Biochemist: A methionine on one of the target's loops, flanked by leucines, stands out at this site. The target is a lipid/polyisoprenoid-binding YceI-like domain-containing protein from Flavobacteriales, possibly just one domain of it, and the binder is a 94-residue minibinder.

Target sequence: MKNTILIFLFLISPLINCFSQDTVQWMLNSEKSLIEYKAKHILHQWTGTNKSVKGVFFLNNNESKIAIAANIADFDTGISNRDSNTIRVLDALNYPQVKFYSDQIVISEKSISFDGELDFHGIKINKKVESSFVKDGESIIIEGVFSVVLTDFEIKLPSLMLKKMEDFADISYKLVFNNL

Starting binder: MDLMDLFKDFYEEPDEDDFEDFKFYLDEYREGDDEEMKKYFIEAFDDNLKNPKFKEFIKRKFGINDGDIDKASEILRKEFIEMLKSLEEEKKKQ

How does the binder meet that methionine?

Structural biologist: It is the target's M161, and binder residues F7, Y11, F22, A44, F45 and F80 gather around it. All structures and binding outcomes here are computed predictions, not measurements. Each step is compared with the best design so far, the reference.

Biochemist: Which direction does the predicted affinity move with Y25T?

Structural biologist: Downward. Y25, in the binder's second helix, hydrogen-bonds to the target's H41 and lies against P158, S159 and L160. With threonine, the binder cannot be placed reliably. The short side chain presumably fails to span the gap that the ring fills.

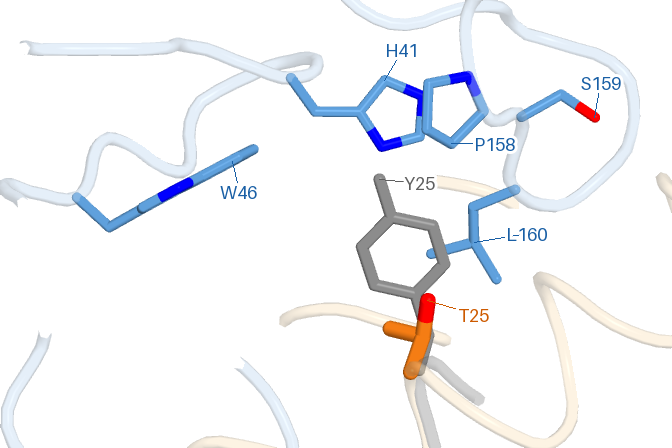
Y25T near target H41, P158, S159 and L160, with the old side chain gray, the new one orange and target residues blue. In every panel, a dashed line is a polar contact in that particular model; the discussion ignores those that don't recur across predictions.

Biochemist: What are D17W and D21I likely to do to binding?

Structural biologist: Likely diminish it. In the second helix, D17 forms a salt bridge with the target's K156, while D21 pairs with R88 and hydrogen-bonds to the backbone of S159. The variant has no dependable bound arrangement. Hydrophobic side chains cannot supply those polar interactions, though either replacement could be responsible.

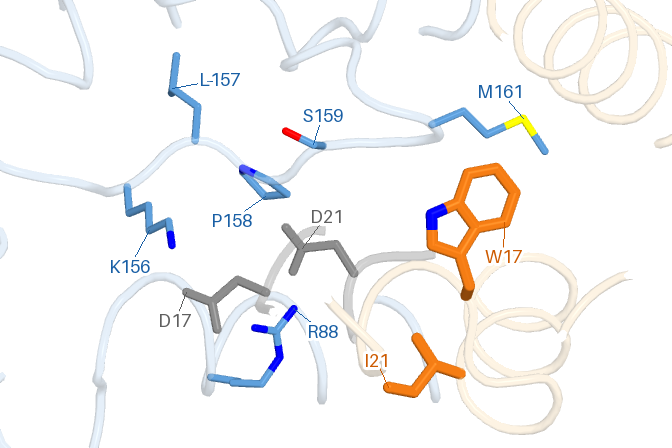
D17W and D21I, laid onto the earlier design's pose, near target R88, K156, P158 and S159.

Biochemist: Are D21E and F22I likely to make the binder stickier toward the target?

Structural biologist: No, likely less sticky. Glutamate keeps D21's charge but carries it farther out, perhaps too far for the S159 backbone. Isoleucine removes the ring that F22 rests against the target's L160 and M161. The docking becomes uncertain, and the two effects cannot be separated.

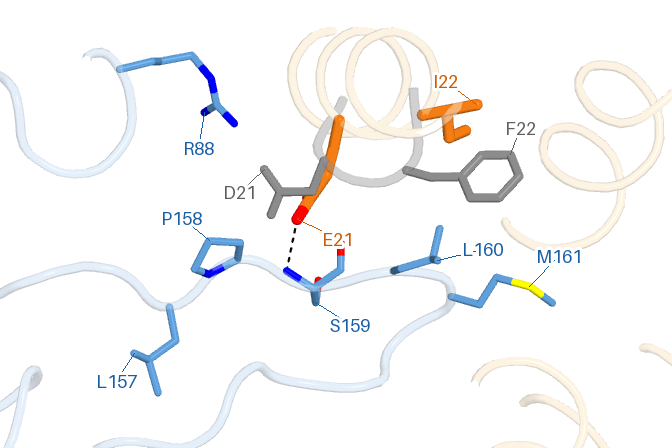
D21E and F22I near target R88, S159, L160 and M161.

Biochemist: Which way does affinity go with E28K and E43L?

Structural biologist: The prediction is downward. The binder's E28 forms a salt bridge with the target's R82 and a hydrogen bond with N85, whereas E43, in the third helix, only grazes the target's L43. No trustworthy complex emerges. Lysine facing arginine suggests repulsion, but this pair cannot establish that.

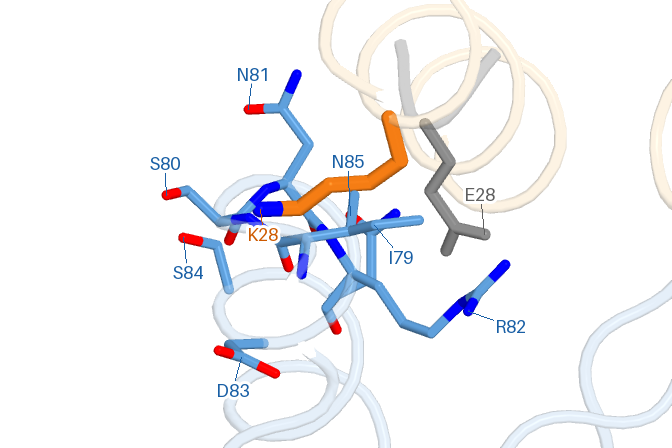
E28K, laid onto the earlier design's pose, near target N81, R82 and N85.

Biochemist: What is Y40M likely to do to binding?

Structural biologist: Likely enhance it greatly, and this becomes the reference. Y40, in the third helix, touches the target's H41, I42, H44 and L160. Methionine keeps those neighbors while giving up a hydrogen bond to H41. Elsewhere, the binder's D18 draws closer to S159 and M161, bonding to the latter's backbone, although F10 loses L162 and Y25 loses S159. A flexible, nonpolar chain may let the surfaces settle together better than a rigid ring does.

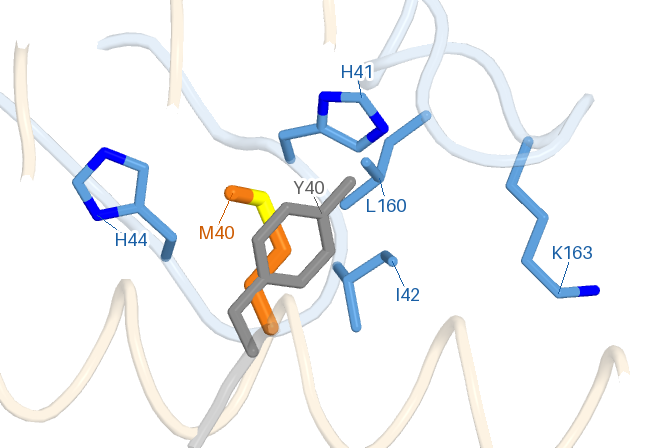
Y40M among target H41, I42, H44 and L160.

Biochemist: Are F24Y and M40I likely to make it stickier?

Structural biologist: No, likely far less sticky. Tyrosine at binder position 24 preserves the contacts with the target's N85 and R88. Isoleucine at 40 retains I42 and H44 but loses H41 and L160, and D18's recent gains disappear. That points toward the shorter, branched isoleucine lacking reach, although it is not tested alone.

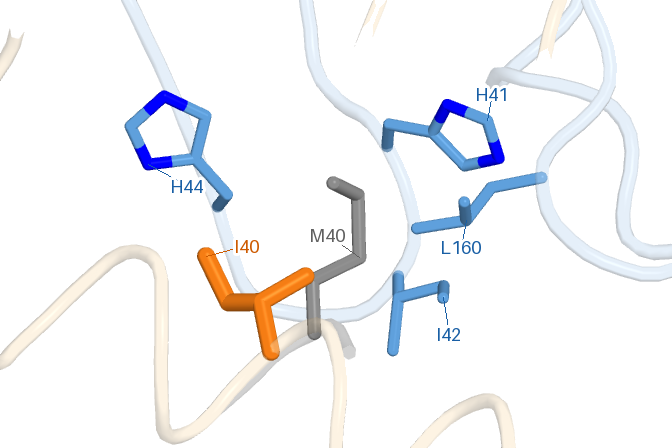
M40I beside target H41, I42, H44 and L160.

Biochemist: Where does the predicted affinity move with N48L?

Structural biologist: Nowhere much, so the reference stands. N48, in the third helix, only brushes the target's M161, while leucine lies against both M161 and L162. The binder's F10 regains L162, but Y11 loses both residues and D15 loses its salt bridge to K156. The gains and losses seem to cancel.

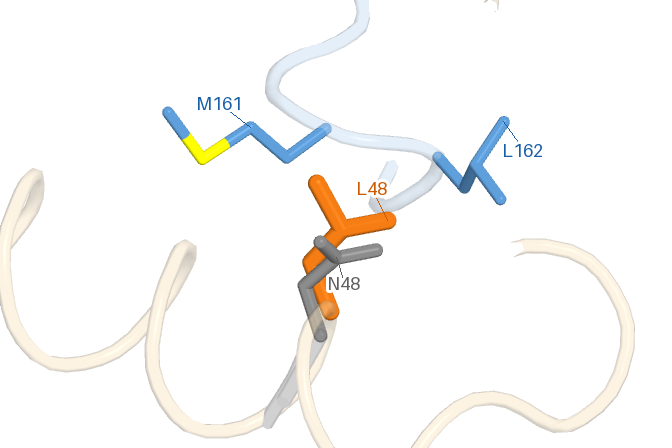
N48L beside target M161 and L162.

Biochemist: What is E28D likely to do?

Structural biologist: Likely diminish binding. Aspartate still pairs with the target's R82, but loses the contact with N81 and the hydrogen bond to N85. The binder shifts: F10 and Y11 gain contacts around M161 and L162, while F7 loses M161, D15 its bridge to K156 and D18 its bond to S159. Charge alone appears insufficient without glutamate's length.

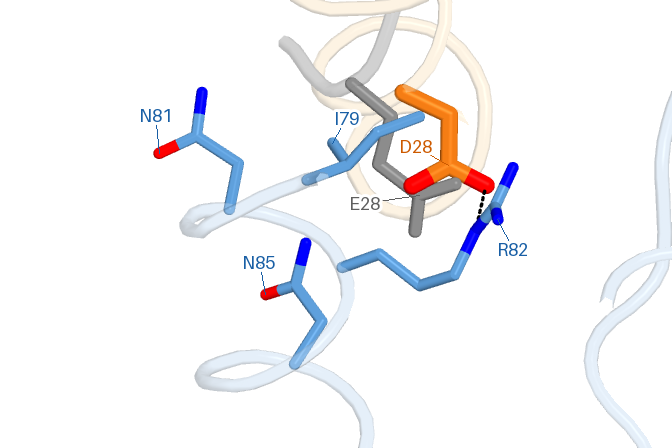
E28D near target N81, R82 and N85.

Biochemist: Are P14R and F24N likely to make the binder stickier?

Structural biologist: Yes, likely stickier, and both enter the reference. Arginine, in the first helix, touches the target's L162 as proline does. Asparagine at 24 keeps the contact and backbone hydrogen bond with N85 but lets go of R88, and D21's salt bridge to R88 also disappears. These contacts do not explain the gain, and neither replacement can claim it alone.

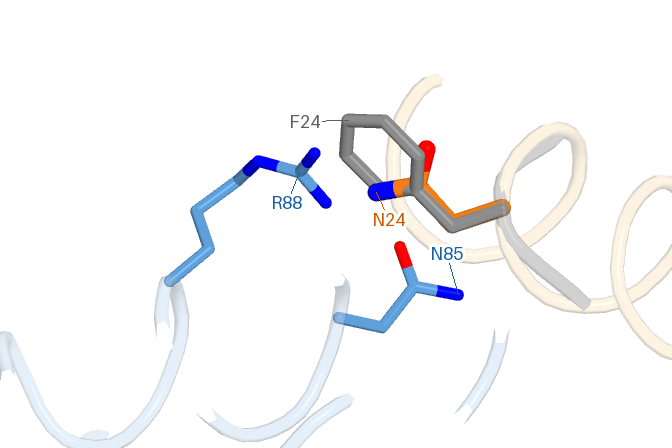
F24N near target N85 and R88.

Biochemist: Which direction does affinity take with Y11M and D33G?

Structural biologist: Downward, as modelled. Y11, in the first helix, covers the target's M161 and L162, but methionine reaches only M161. Binder position 33 is in a loop and has no lasting target contact either way. F10 picks up L162 and N48 bonds to the M161 backbone, while D18 loosens against S159 and E28 loses its bridge to R82. Losing the broad ring may matter, but the cause is not isolated.

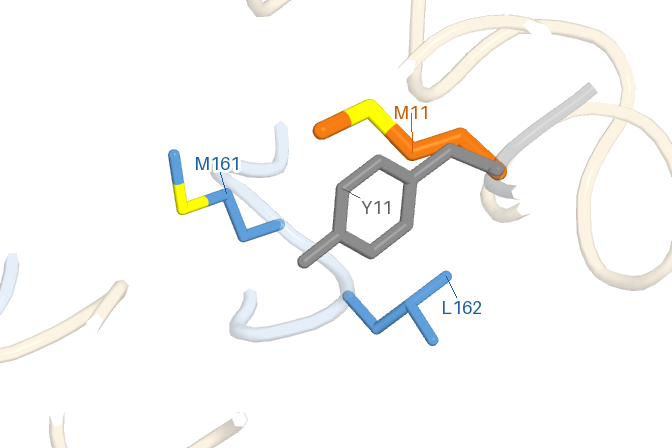
Y11M beside target M161 and L162.

Biochemist: What are F22L and F45W likely to do to binding?

Structural biologist: Likely diminish it. Leucine at binder position 22 keeps the target's L160 but no longer reaches M161. Tryptophan at 45, in the third helix, touches M161 just as phenylalanine does. Thinner coverage of that methionine or crowding by the larger ring could account for the result.

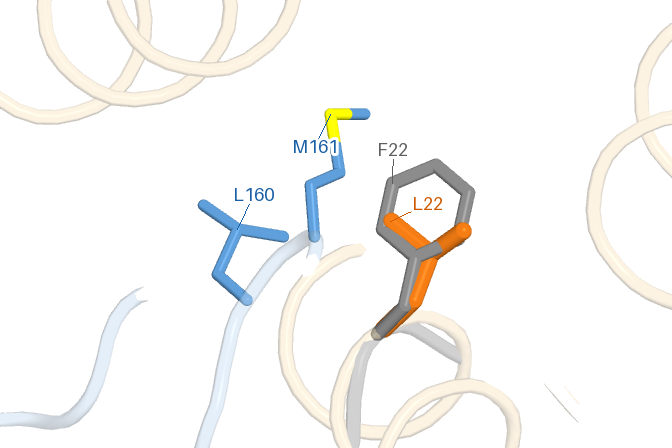
F22L near target L160 and M161.

Biochemist: Are E31R and M40Q likely to make it stickier?

Structural biologist: No, likely far less sticky. E31, in the second helix, rests against the target's I79 and hydrogen-bonds to the backbone and side chains of S80 and N81. An acid suits this spot at the start of a target helix, and arginine reverses the charge. Glutamine at 40 brings a polar amide next to I42 and L160. Either could hurt, and the variant cannot be positioned with any certainty.

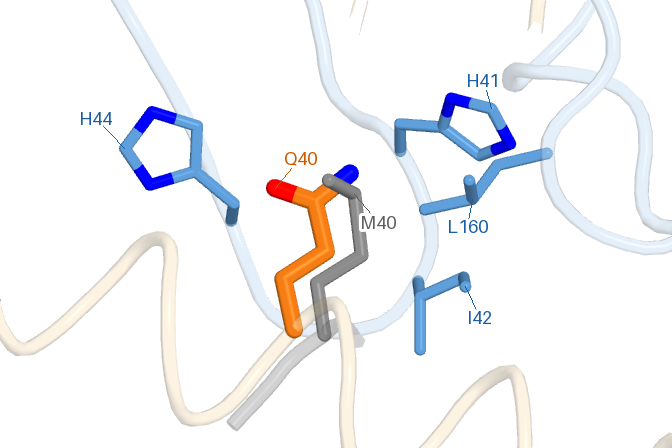
M40Q among target H41, I42, H44 and L160.

Biochemist: Which way does the predicted affinity move with D33G and E43L?

Structural biologist: Upward, making this the reference. The binder's E43 by now lies against the target's I42 and L43, and leucine keeps both contacts with chemistry better suited to them. G33 stays clear of the target, and E28's bridge to R82 is again lost. A better hydrophobic match is plausible, but the credit belongs to the pair. Each replacement also appears in an earlier, poorer variant, so its partner can evidently change the outcome.

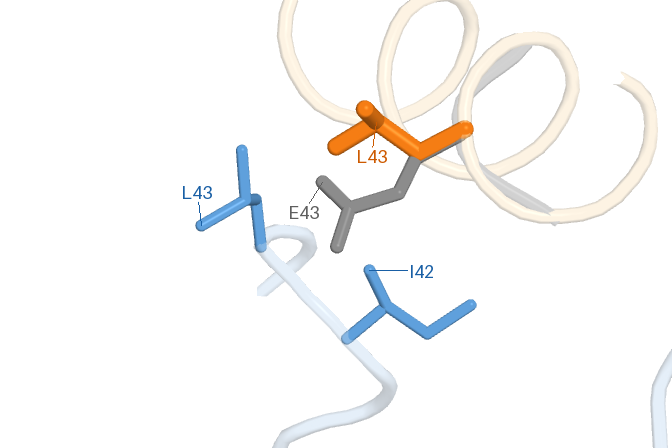
Binder replacement E43L beside target I42 and L43.

Biochemist: What are F22L and E28R likely to do to binding?

Structural biologist: Likely diminish it greatly. The binder's F22 covers the target's L160 and M161, while E28 still touches N81 and R82 and bonds to N85. The variant finds no reliable placement. Arginine puts positive charge beside R82 and leucine again removes the ring, so both may contribute.

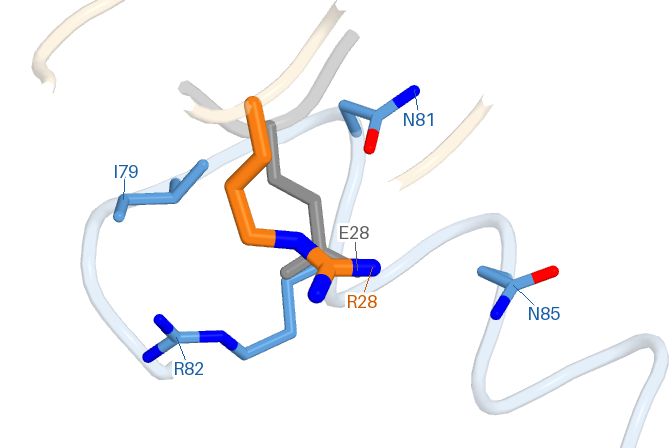
E28R near target N81, R82 and N85.

Biochemist: Are N51H and K55R likely to make the binder stickier?

Structural biologist: No, likely unchanged, and the reference stays. Binder position 51 is in a loop and 55 in the fourth helix, and neither holds a steady target contact before or after. N48 gains a hydrogen bond to the target's M161 backbone, without evident benefit.

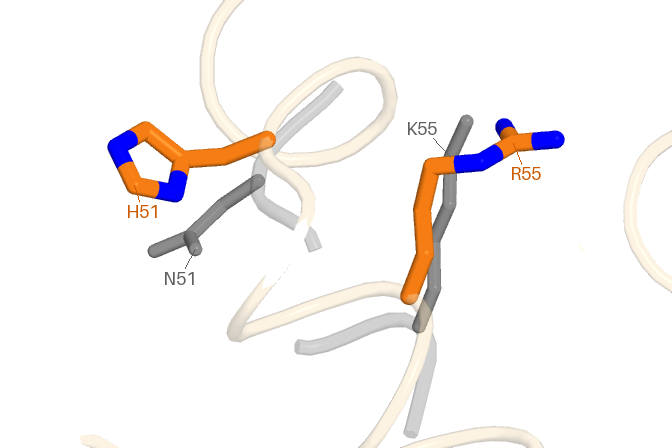
N51H and K55R, with no target residue close enough to be drawn.

Biochemist: Which design comes out best overall?

Structural biologist: The one carrying P14R, F24N, D33G, Y40M and E43L. It is predicted to bind far better than the start, with a confidently modelled interface.

Final binder: MDLMDLFKDFYEERDEDDFEDFKNYLDEYREGGDEEMKKMFILAFDDNLKNPKFKEFIKRKFGINDGDIDKASEILRKEFIEMLKSLEEEKKKQ

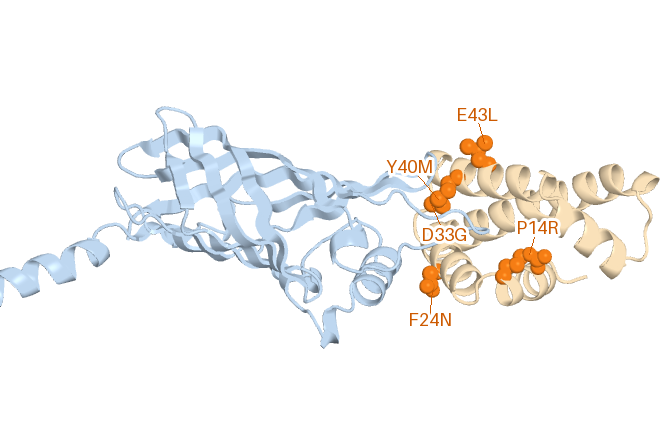
The whole final complex, with the target pale blue, the binder pale orange and side chains that differ from the start as orange spheres.

Biochemist: What does this target want from a binder?

Structural biologist: The predictions favor a hydrophobic cradle for the target's L160, M161 and L162, with aromatic rings at binder positions 11, 22 and 25, supported by F7, F41, A44, F45 and F80. The clearest single gain is flexible methionine at 40, reaching H41, I42, H44 and L160. Leucine at 43 suits the neighboring hydrophobic patch, although its evidence comes paired with G33.

Around that core, they favor acidic side chains: D17 and D47 facing the target's K156 and K163, D18 and D21 bonding to the loop's backbone, full-length glutamate at 28 reaching N85, and E31 at S80 and N81. The salt bridges to R82 and R88 appear dispensable.

They disfavor threonine at 25 and aspartate at 28. With less certainty, because those replacements come in pairs, they also argue against losing the rings at 11 and 22, hydrophobic residues at 17 and 21, isoleucine or glutamine at 40, and positive charge at 28 or 31.